Designing a minibinder for a DUF4303 domain-containing protein

The target sequence, from a DUF4303 domain-containing protein of Gimesia chilikensis: MLEGLADLFETEIRTTCRRYDELAPQDPLIGIGLMCDDGISSFASYLLSASMLPAEAAADFRFNPLDWEPCSEIRELAEVNLRLQQVKSEVDDSNFPQYARRVFDACIEALARLNLHDRYGSELFITMGGVDPTDLLEHEEYRFVERVNRPATYEAWLRDYA

The starting binder, 83 residues long: FDLFALTPDELIAYFEEHGVDEPKPEDVSDEENIEYLKRVYDRIRELLQADPGNDELRSLLVRVFKALMAFADSLEERQAAAQ

Predicted complex (target, then binder):
């Protein structure tokens, strides 16, 4: 069903980050959000650079990719989304929890390969989840944020946002 | 006329009048256009470092970055089509 999805996430996230580094090399990324619908049928990436963060930003702004929309690049993950559309007919209520877990695990694996915190620093916040999440998606988001981010960033997210 | 010598207010006014969202091709190379936009981005960043609370400059920074990304995407598409 979802074989090779981690490779697609890895390739698209790497390309997005490489493009960013080429265009704004003096302004490191501090936020990456991978946001989907509640059916997990498509993802878009949201970026936050250090210079785009308001001086007196509330914690909601720092940790909520939807608040970044006025000040970030939003980019469809086209190849990921094509794969999700190809398997859409095989997903139903009975297998959706397993589908969600496999999609999130694929992205966790991709991020483990990318080592983005080595590139952008320990303050980089990475999240993945629904724009209007169900309880299931909220659980997968919490698991994702804990597994992908540095412990101090995860603890700040729990304290100030979650 | 030196865009990089403008004050923050003058720079904001300039781009409000002339736009940044979709820079049009000029009689310069594509690489020169991208380098121009990168320098504008870095200049606004410098002004923000001196005035971190200036939300109008921050909004301009975002608009310039979105234009830079859009132009870079368009250039890559045109170069791919020419292959």
């Amino acid at each position: 069903m979802l074989e090779g999805l981690a490779d697609l996430f890895e390739t698209e996230i790497r390309t997005t980050c490489r493009r960013y580094d080429e265009l704004a090399p003096q302004d490191p990324l501090i936020g990456i959000g991978l946001m989907c619908d509640d059916g997990i049928s498509s993802f878009a990436s949201y970026l936050l650079s250090a210079s785009m963060l308001p001086a007196e930003a509330a914690a909601d702004f720092r940790f909520n990719p939807l608040d970044w929309e006025p000040c970030s690049e939003i980019r469809e993950l086209a190849e990921v989304n094509l794969r999700l559309q190809q398997v859409k007919s095989e997903v139903d209520d009975s297998n959706f929890p397993q589908y969600a877990r496999r999609v999130f695990d694929a992205c966790i694996e991709a991020l483990a390969r990318l080592n983005l915190h080595d590139r952008y620093g320990s303050e980089l916040f990475i999240t993945m989840g629904g724009v209007d999440p169900t309880d299931l998606l909220e659980h997968e988001e919490y698991r994702f944020v804990e597994r992908v981010n540095r412990p101090a960033t995860y603890e700040a997210w729990l304290r100030d946002y979650a | 006329f030196d865009l990089f010598a403008l004050t923050p207010d003058e720079l904001i006014a300039y781009f409000e009048e002339h736009g940044v969202d979709e820079p049009k091709p000029e009689d310069v190379s594509d690489e020169e256009n991208i380098e121009y936009l990168k320098r504008v981005y870095d200049r606004i960043r410098e002004l923000l470092q001196a005035d971190p609370g200036n939300d109008e400059l921050r909004s301009l920074l975002v608009r310039v970055f979105k234009a830079l990304m859009a132009f870079a995407d368009s250039l890559e598409e045109r170069q791919a089509a020419a292959q």

The site on the target includes a helix carrying Arg19, Tyr20, Glu22 and Leu23, the loop from Ala24 to Asp27, the stretch from Ser51 to Pro54, and another from Glu69 to Arg75. The starting binder meets it with its second helix, through Lys38, Tyr41 and Arg45, and with its third, from Arg58 to Glu76.

Nothing here is measured by experiment: all structures and binding effects are computational predictions. Each variant is built on the best design so far, called the template, and compared with it.

How does R45Y with A72Y look for binding? Very poor: predicted binding deteriorates sharply. In the binder's second helix, Tyr45 keeps the arginine's hydrogen bond to the backbone of the target's Gln26 and still lies against Gln26, Asp27 and Ser51. In the third, Tyr72 adds target Arg19 and a hydrogen bond with Glu22 to the alanine's contact with Leu23. These contacts do not explain the drop. Losing a positive charge beside Asp27 may matter, as may the extra bulk at 72. The starting design remains the template.

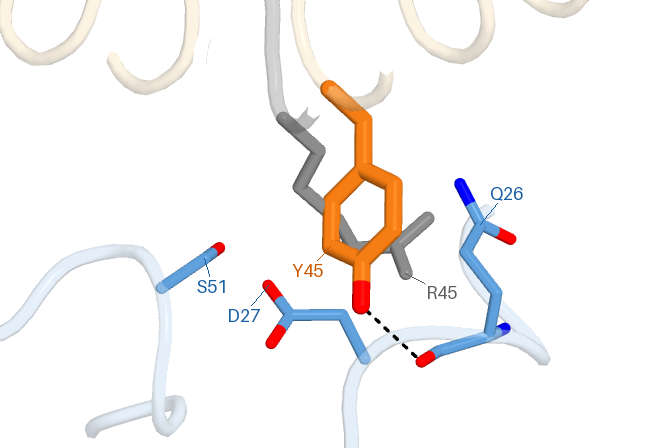
R45Y beside the target's Gln26, Asp27 and Ser51, with the old side chain gray, the new one orange and target residues blue. Dashes in these pictures mark polar contacts in a single prediction; the description keeps to bonds found in a majority of the models.

How does the variant with S59D and M69F stack up against the template? Ahead of it in predicted binding. Both positions are in the third helix, where 59 has no lasting target contact as either residue. Met69 touches the target's Arg19, Leu23 and Glu73, whereas Phe69 spreads across Thr16, Arg19, Leu23, Leu47, Ile74 and Arg75. The broad, rigid ring probably covers this partly hydrophobic patch better, though the mutations are not tested apart. Binder Val62 and Lys66 also settle against target Pro70, while Lys66 lets go of Ser72. Both mutations go into the new template.

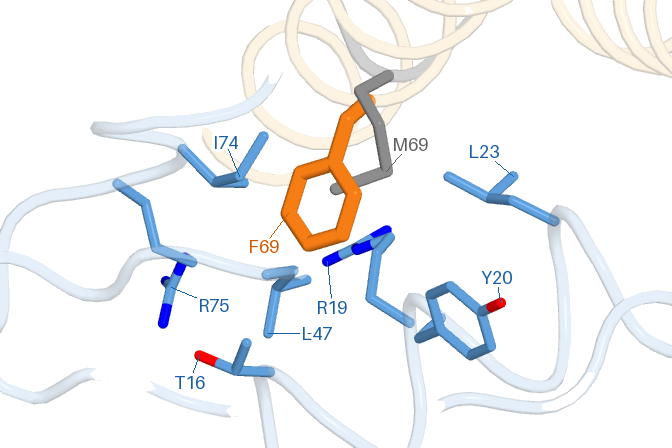
M69F among target residues including Thr16, Arg19, Leu23, Leu47 and Ile74.

Does the variant with R58H and A72K bind more tightly or more loosely than the template? Far more loosely, by prediction. Arg58, in the binder's third helix, hydrogen-bonds to the backbone of target Ser51 and Leu53 and lies along Met52, Leu53 and Pro54. The shorter histidine bonds to the Met52 backbone instead and loses Leu53. Lys72 gains a salt bridge with target Glu22, but binder Tyr41, Val62 and Phe65 each give up a contact. Lost reach at 58 and crowding at 72 are both plausible causes, and neither mutation is kept.

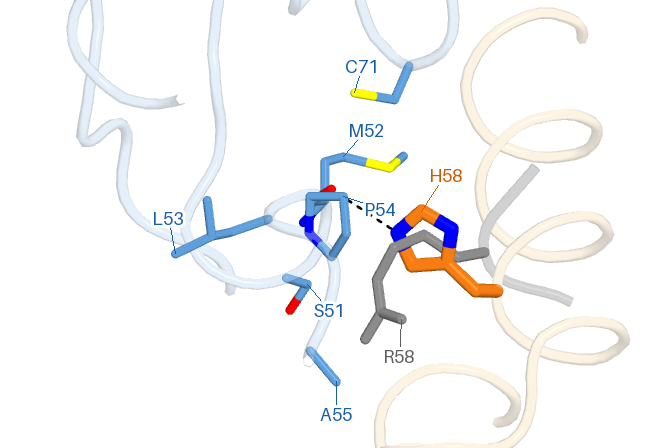
R58H with the target's Ser51 to Ala55 and Cys71.

Is it true that R58Y with E76P would leave binding unaffected? No, predicted binding drops a long way. Tyr58, like histidine, bonds to the backbone of target Met52 and gives up Ser51 and Leu53, which suggests that a ring cannot stand in for arginine's long, flexible hydrogen-bond donor. Pro76 removes the glutamate's salt bridge with target Arg19 and may distort the third helix, since proline lacks a backbone NH. Binder Arg45 also loses its salt bridge with target Asp27. The template stays.

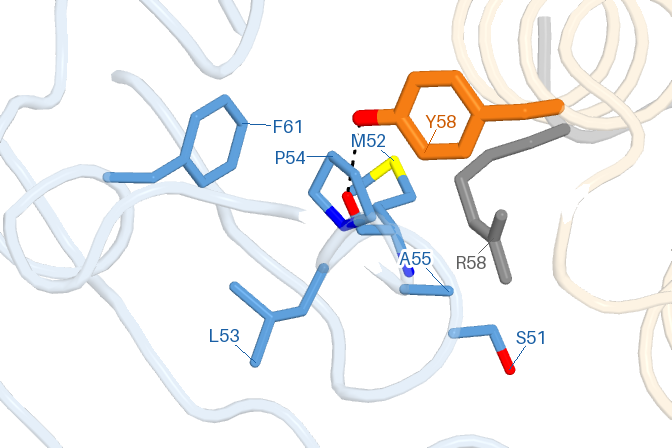
R58Y with the target's Ser51 to Ala55 and Phe61.

Would L48V with L68V strengthen the binder's grip? No, the modelled grip weakens. Position 48, in the second helix, only grazes target Ser51 before and after, and position 68, in the third, stays against Leu23. Binder Ile34 gains contact with Leu23, but Tyr41 and Arg45 lose their hydrogen bonds to target Ser49 and the Gln26 backbone. Valine is shorter than leucine and less suited to helices, so the pair may shift how the helices sit. Both leucines are retained.

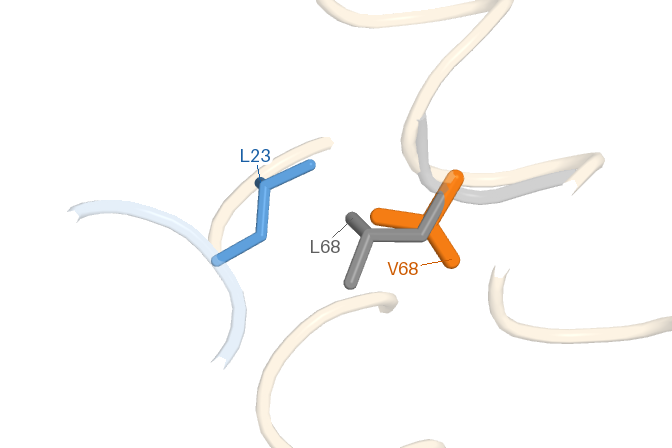
L68V next to the target's Leu23.

Should I expect E17N with D73E to leave binding intact, or change it? Change it, for the better, according to the prediction. Position 17, in the first helix, stays clear of the target. In the third helix, Asp73 already forms salt bridges with target Arg19 and Arg75. Glu73 keeps them and, being one carbon longer, also rests against both arginines. That closer fit is a likely source of the gain, although E17N may contribute. It comes despite binder Phe65 losing target Ala24 and Ile74, and binder Glu76 nearing the like-charged target Glu22. This variant becomes the template.

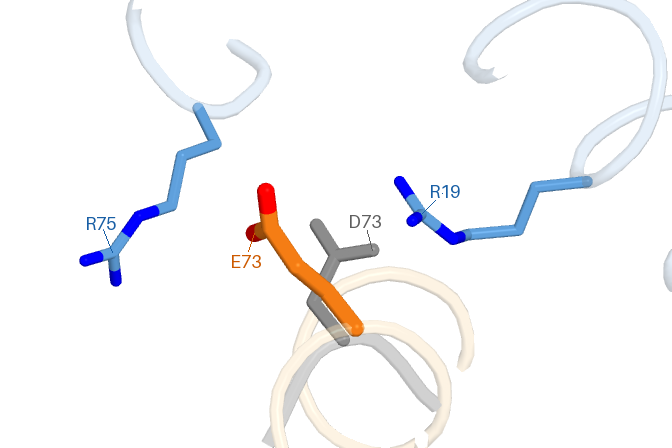
D73E with the target's Arg19 and Arg75.

How does F1P with A70Y look for binding? Unremarkable, with predicted binding about unchanged. The binder's first residue is off the interface either way. Tyr70, in the third helix, reaches target Ile74, which the alanine does not. However, binder Phe69 loses Ile74, and binder Glu73 loses its salt bridge with target Arg19. The new ring appears to trade contacts with its neighbours for no net gain, and the template is unchanged.

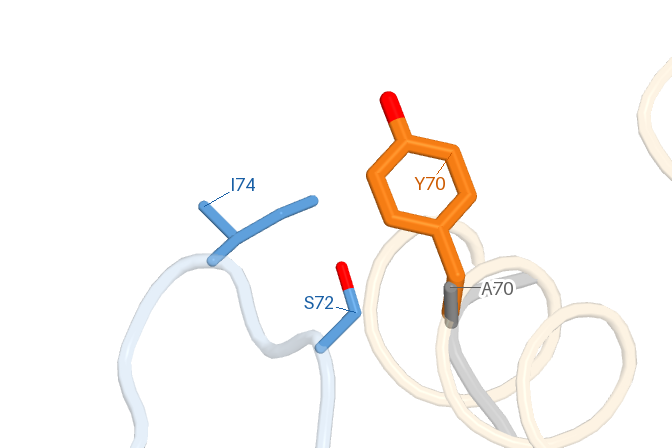
A70Y near the target's Ser72 and Ile74.

How does the variant with F69N and E73K stack up against the template? Behind it in computed binding. The small, polar Asn69 still touches target Leu23 and Ile74 and bonds to the backbone of the target's Glu73, but leaves Thr16, Arg19 and Leu47. Binder Lys73 finds the Ile74 backbone while forfeiting the salt bridges with Arg19 and Arg75. Reduced hydrophobic cover and a positive charge near arginines could each be costly. Neither mutation is carried forward.

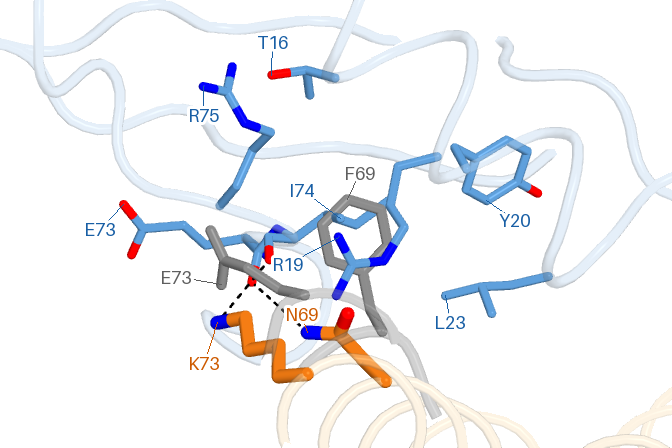
F69N and E73K among target residues including Arg19, Leu23, Glu73, Ile74 and Arg75.

With P23I and K24A, is binding tighter or looser than the template's? Neither; the variant is predicted to bind about as well. Both positions lie in the binder loop between the first and second helices, with no lasting target contact before or after. Binder Leu61 slips off target Met52, apparently at little cost. The template stands.

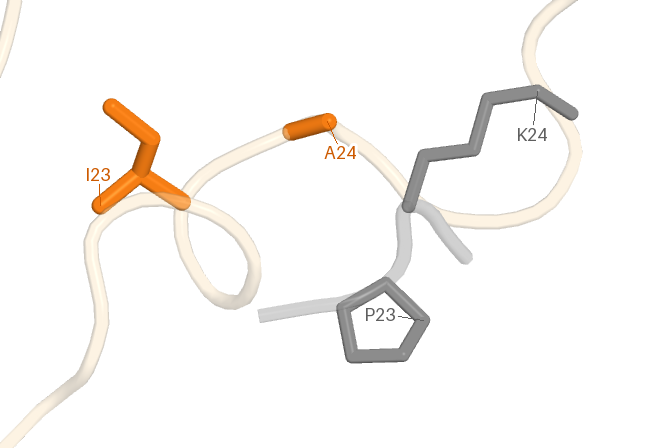
P23I and K24A, with the old binder laid onto the new pose and no target residue near enough to draw.

Is it true that G19D with D30S would leave binding unaffected? No, binding is expected to drop. Binder position 19 is in a loop and 30 is early in the second helix. Neither engages the target in either form, so the contacts offer no explanation. Glycine permits unusual backbone angles and aspartate can stabilize the start of a helix, so an effect on the binder's own fold is possible. Both mutations are discarded.

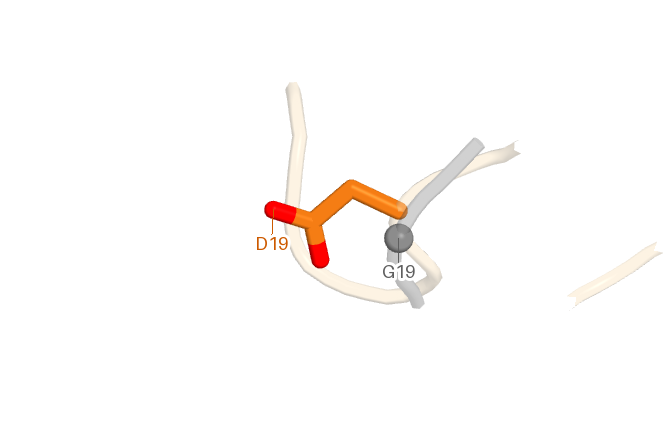
G19D, with no target residue close enough to appear.

Would A13E with D30S strengthen the grip on the target? No, it weakens the predicted grip. Glu13, in the first helix, is away from the target like the alanine it replaces, and so is Ser30. Binder Glu73 does lose its salt bridge with target Arg19, but any link to these mutations is indirect. D30S is shared with the previous variant, which casts suspicion on it without proving the case. The template stays.

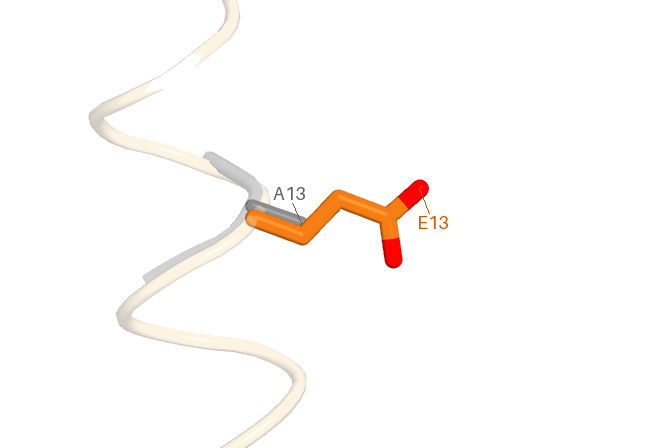
A13E, with no target residue within drawing range.

Should I expect A13E with S74D to leave binding intact, or change it? Leave it intact, in the prediction. Position 74 is in the third helix, but neither serine nor aspartate there holds on to the target, and Glu13 again makes no contact. A13E thus seems tolerated, which points more firmly to D30S as the earlier liability. With no gain, neither mutation is adopted.

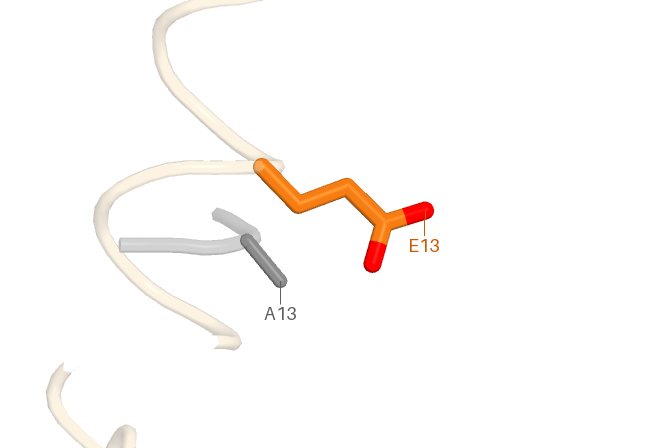
A13E in the variant that also carries S74D, with no target residue near enough to show.

How does Y41N with F69Q look for binding? Very poor, with a large predicted loss. Tyr41, in the binder's second helix, lies against target Ala24 and Asp27 and hydrogen-bonds to Asp27 and Ser49, while Asn41 merely brushes Leu23 and Ala24. Gln69 likewise only skims the target's Leu23, Ser72 and Glu73. Binder Arg45 also loses Gln26 and its hydrogen bond to Ser51. The amides probably fail to fill the space the aromatic rings occupy, and the template keeps both rings.

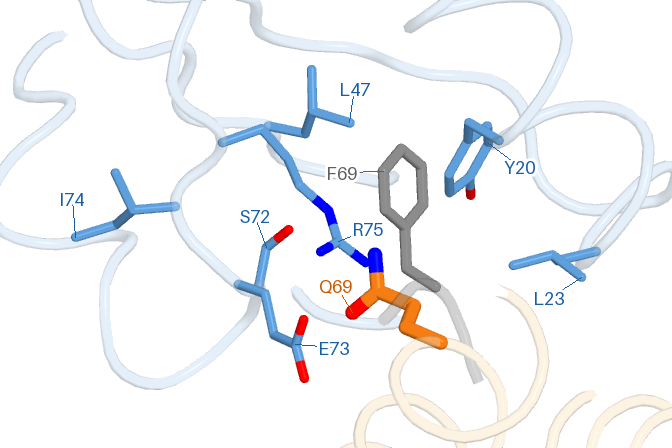
F69Q among target residues including Leu23, Leu47, Ser72, Glu73 and Ile74.

How does the variant with Y41K and F69N stack up against the template? Far behind it in predicted binding. The modelled complex is too uncertain for contacts to be assigned to Lys41 or Asn69. The template's Tyr41 and Phe69 anchor different helices to the target, so replacing both with charged or polar side chains plausibly leaves too little to fix the binder in place. The variant is set aside.

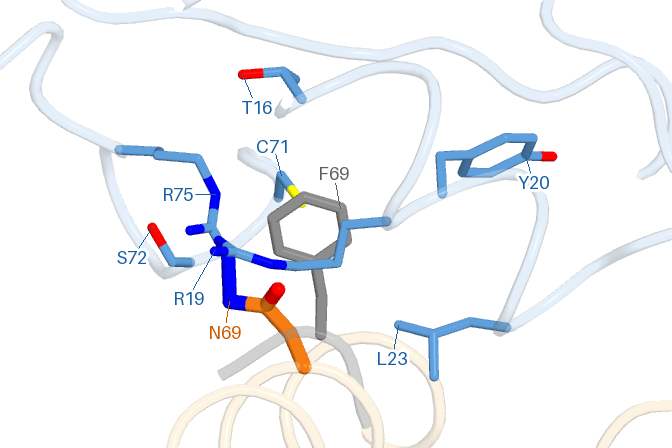
F69N with target residues including Thr16, Arg19, Tyr20, Leu23 and Arg75.

Does K38V with E73D make binding tighter or looser than the template's? Looser, as modelled. In the second helix, Val38 still touches target Leu23 but cannot make the lysine's hydrogen bond to the Glu22 backbone. Asp73 keeps the salt bridges with target Arg19 and Arg75 but no longer rests against them. Binder Glu76 is no longer close to target Glu22, yet that relief is evidently not enough. The result fits a preference for the longer acid at 73, though K38V could also account for it. The template holds.

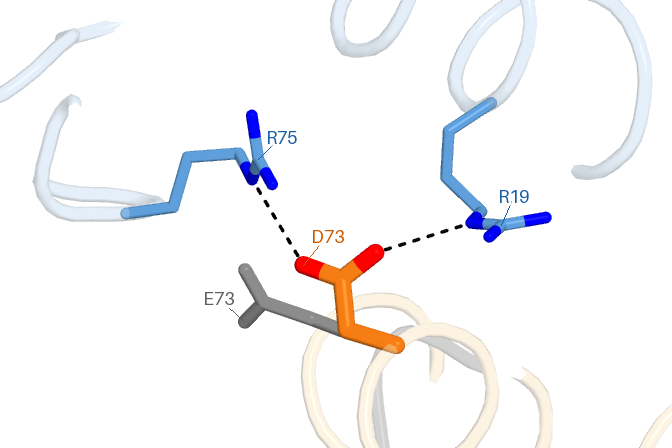
E73D with the target's Arg19 and Arg75.

Is it true that A13E with F69M would leave binding unaffected? No, computed binding falls steeply. Glu13 remains off the interface. Met69, the starting residue, touches target Arg19, Leu23 and Ile74 but misses Thr16 and Leu47, which the phenylalanine reaches. Binder Leu61 also loses target Met52, and binder Glu73 its salt bridge with Arg19. Since A13E appears harmless alongside S74D, losing the ring is the likely cause, suggesting that a hydrophobic side chain alone is not enough at 69. Neither mutation is kept.

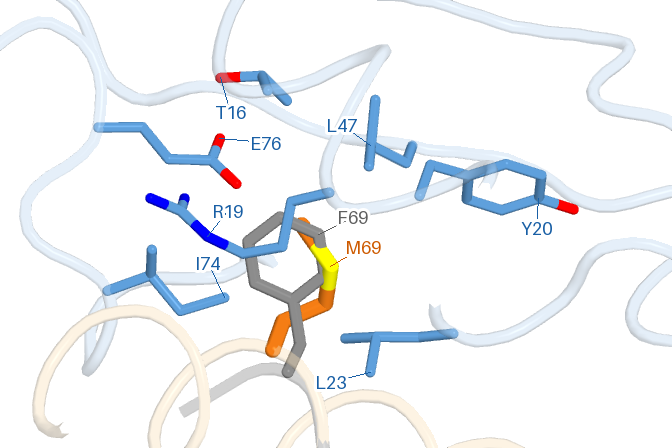
F69M among target residues including Thr16, Arg19, Leu23, Leu47 and Ile74.

Would R58I with F65E strengthen the binder's grip? No, the predicted grip is much weaker, and the binder's placement is too doubtful to describe new contacts. Isoleucine cannot supply Arg58's hydrogen bond to the backbone of target Ser51. Phe65, in the middle of the third helix, sits against the target's Tyr20, Leu47 and Met52, a hydrophobic surface where a charged glutamate is likely to be unwelcome. Either change could be responsible, and the template stays.

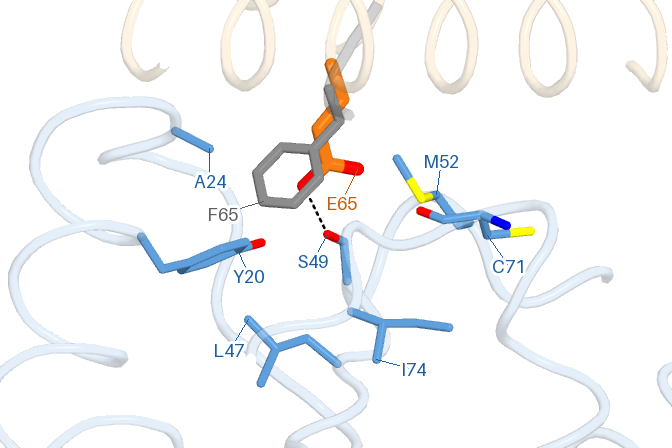
F65E among target residues including Tyr20, Ala24, Leu47 and Met52.

The best design overall carries E17N, S59D, M69F and D73E. It is predicted to bind far better than the start, with a confidently modelled interface.

Its sequence: FDLFALTPDELIAYFENHGVDEPKPEDVSDEENIEYLKRVYDRIRELLQADPGNDELRDLLVRVFKALFAFAESLEERQAAAQ

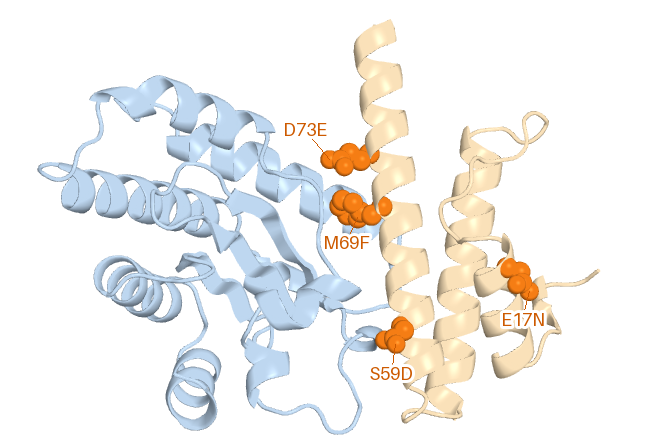
The whole final complex, with the target pale blue, the binder pale orange and side chains that differ from the start as orange spheres.

The predictions favor a binder with a hydrophobic, aromatic centre on its third helix. Phe69 covers the target's Thr16, Arg19, Leu23, Leu47 and Ile74, and has the clearest support of any residue. Phe65 meets target Tyr20, Leu47 and Met52, with binder Leu61 and Val62 also on Met52, and Leu68 and the small Ala72 on Leu23.

Around that centre, they favor long polar side chains matched to the target. Binder Glu73 pairs with target Arg19 and Arg75, and Glu76 with Arg18 and Arg19. Arg58 reaches the Ser51 backbone, Arg45 pairs with Asp27, Lys38 bonds to the Glu22 backbone, and Tyr41 offers a ring and a hydroxyl to the region of Ala24, Asp27 and Ser49.

They disfavor variants that remove the rings at binder positions 41, 65 or 69, replace the arginines at 45 or 58, shorten Lys38 or the leucines at 48 and 68, enlarge Ala72, or put lysine at 73 or proline at 76. Away from the interface, Asp30 also seems worth keeping. Because the mutations come in pairs, these preferences are inferences, and whether any of these designs really binds is unknown.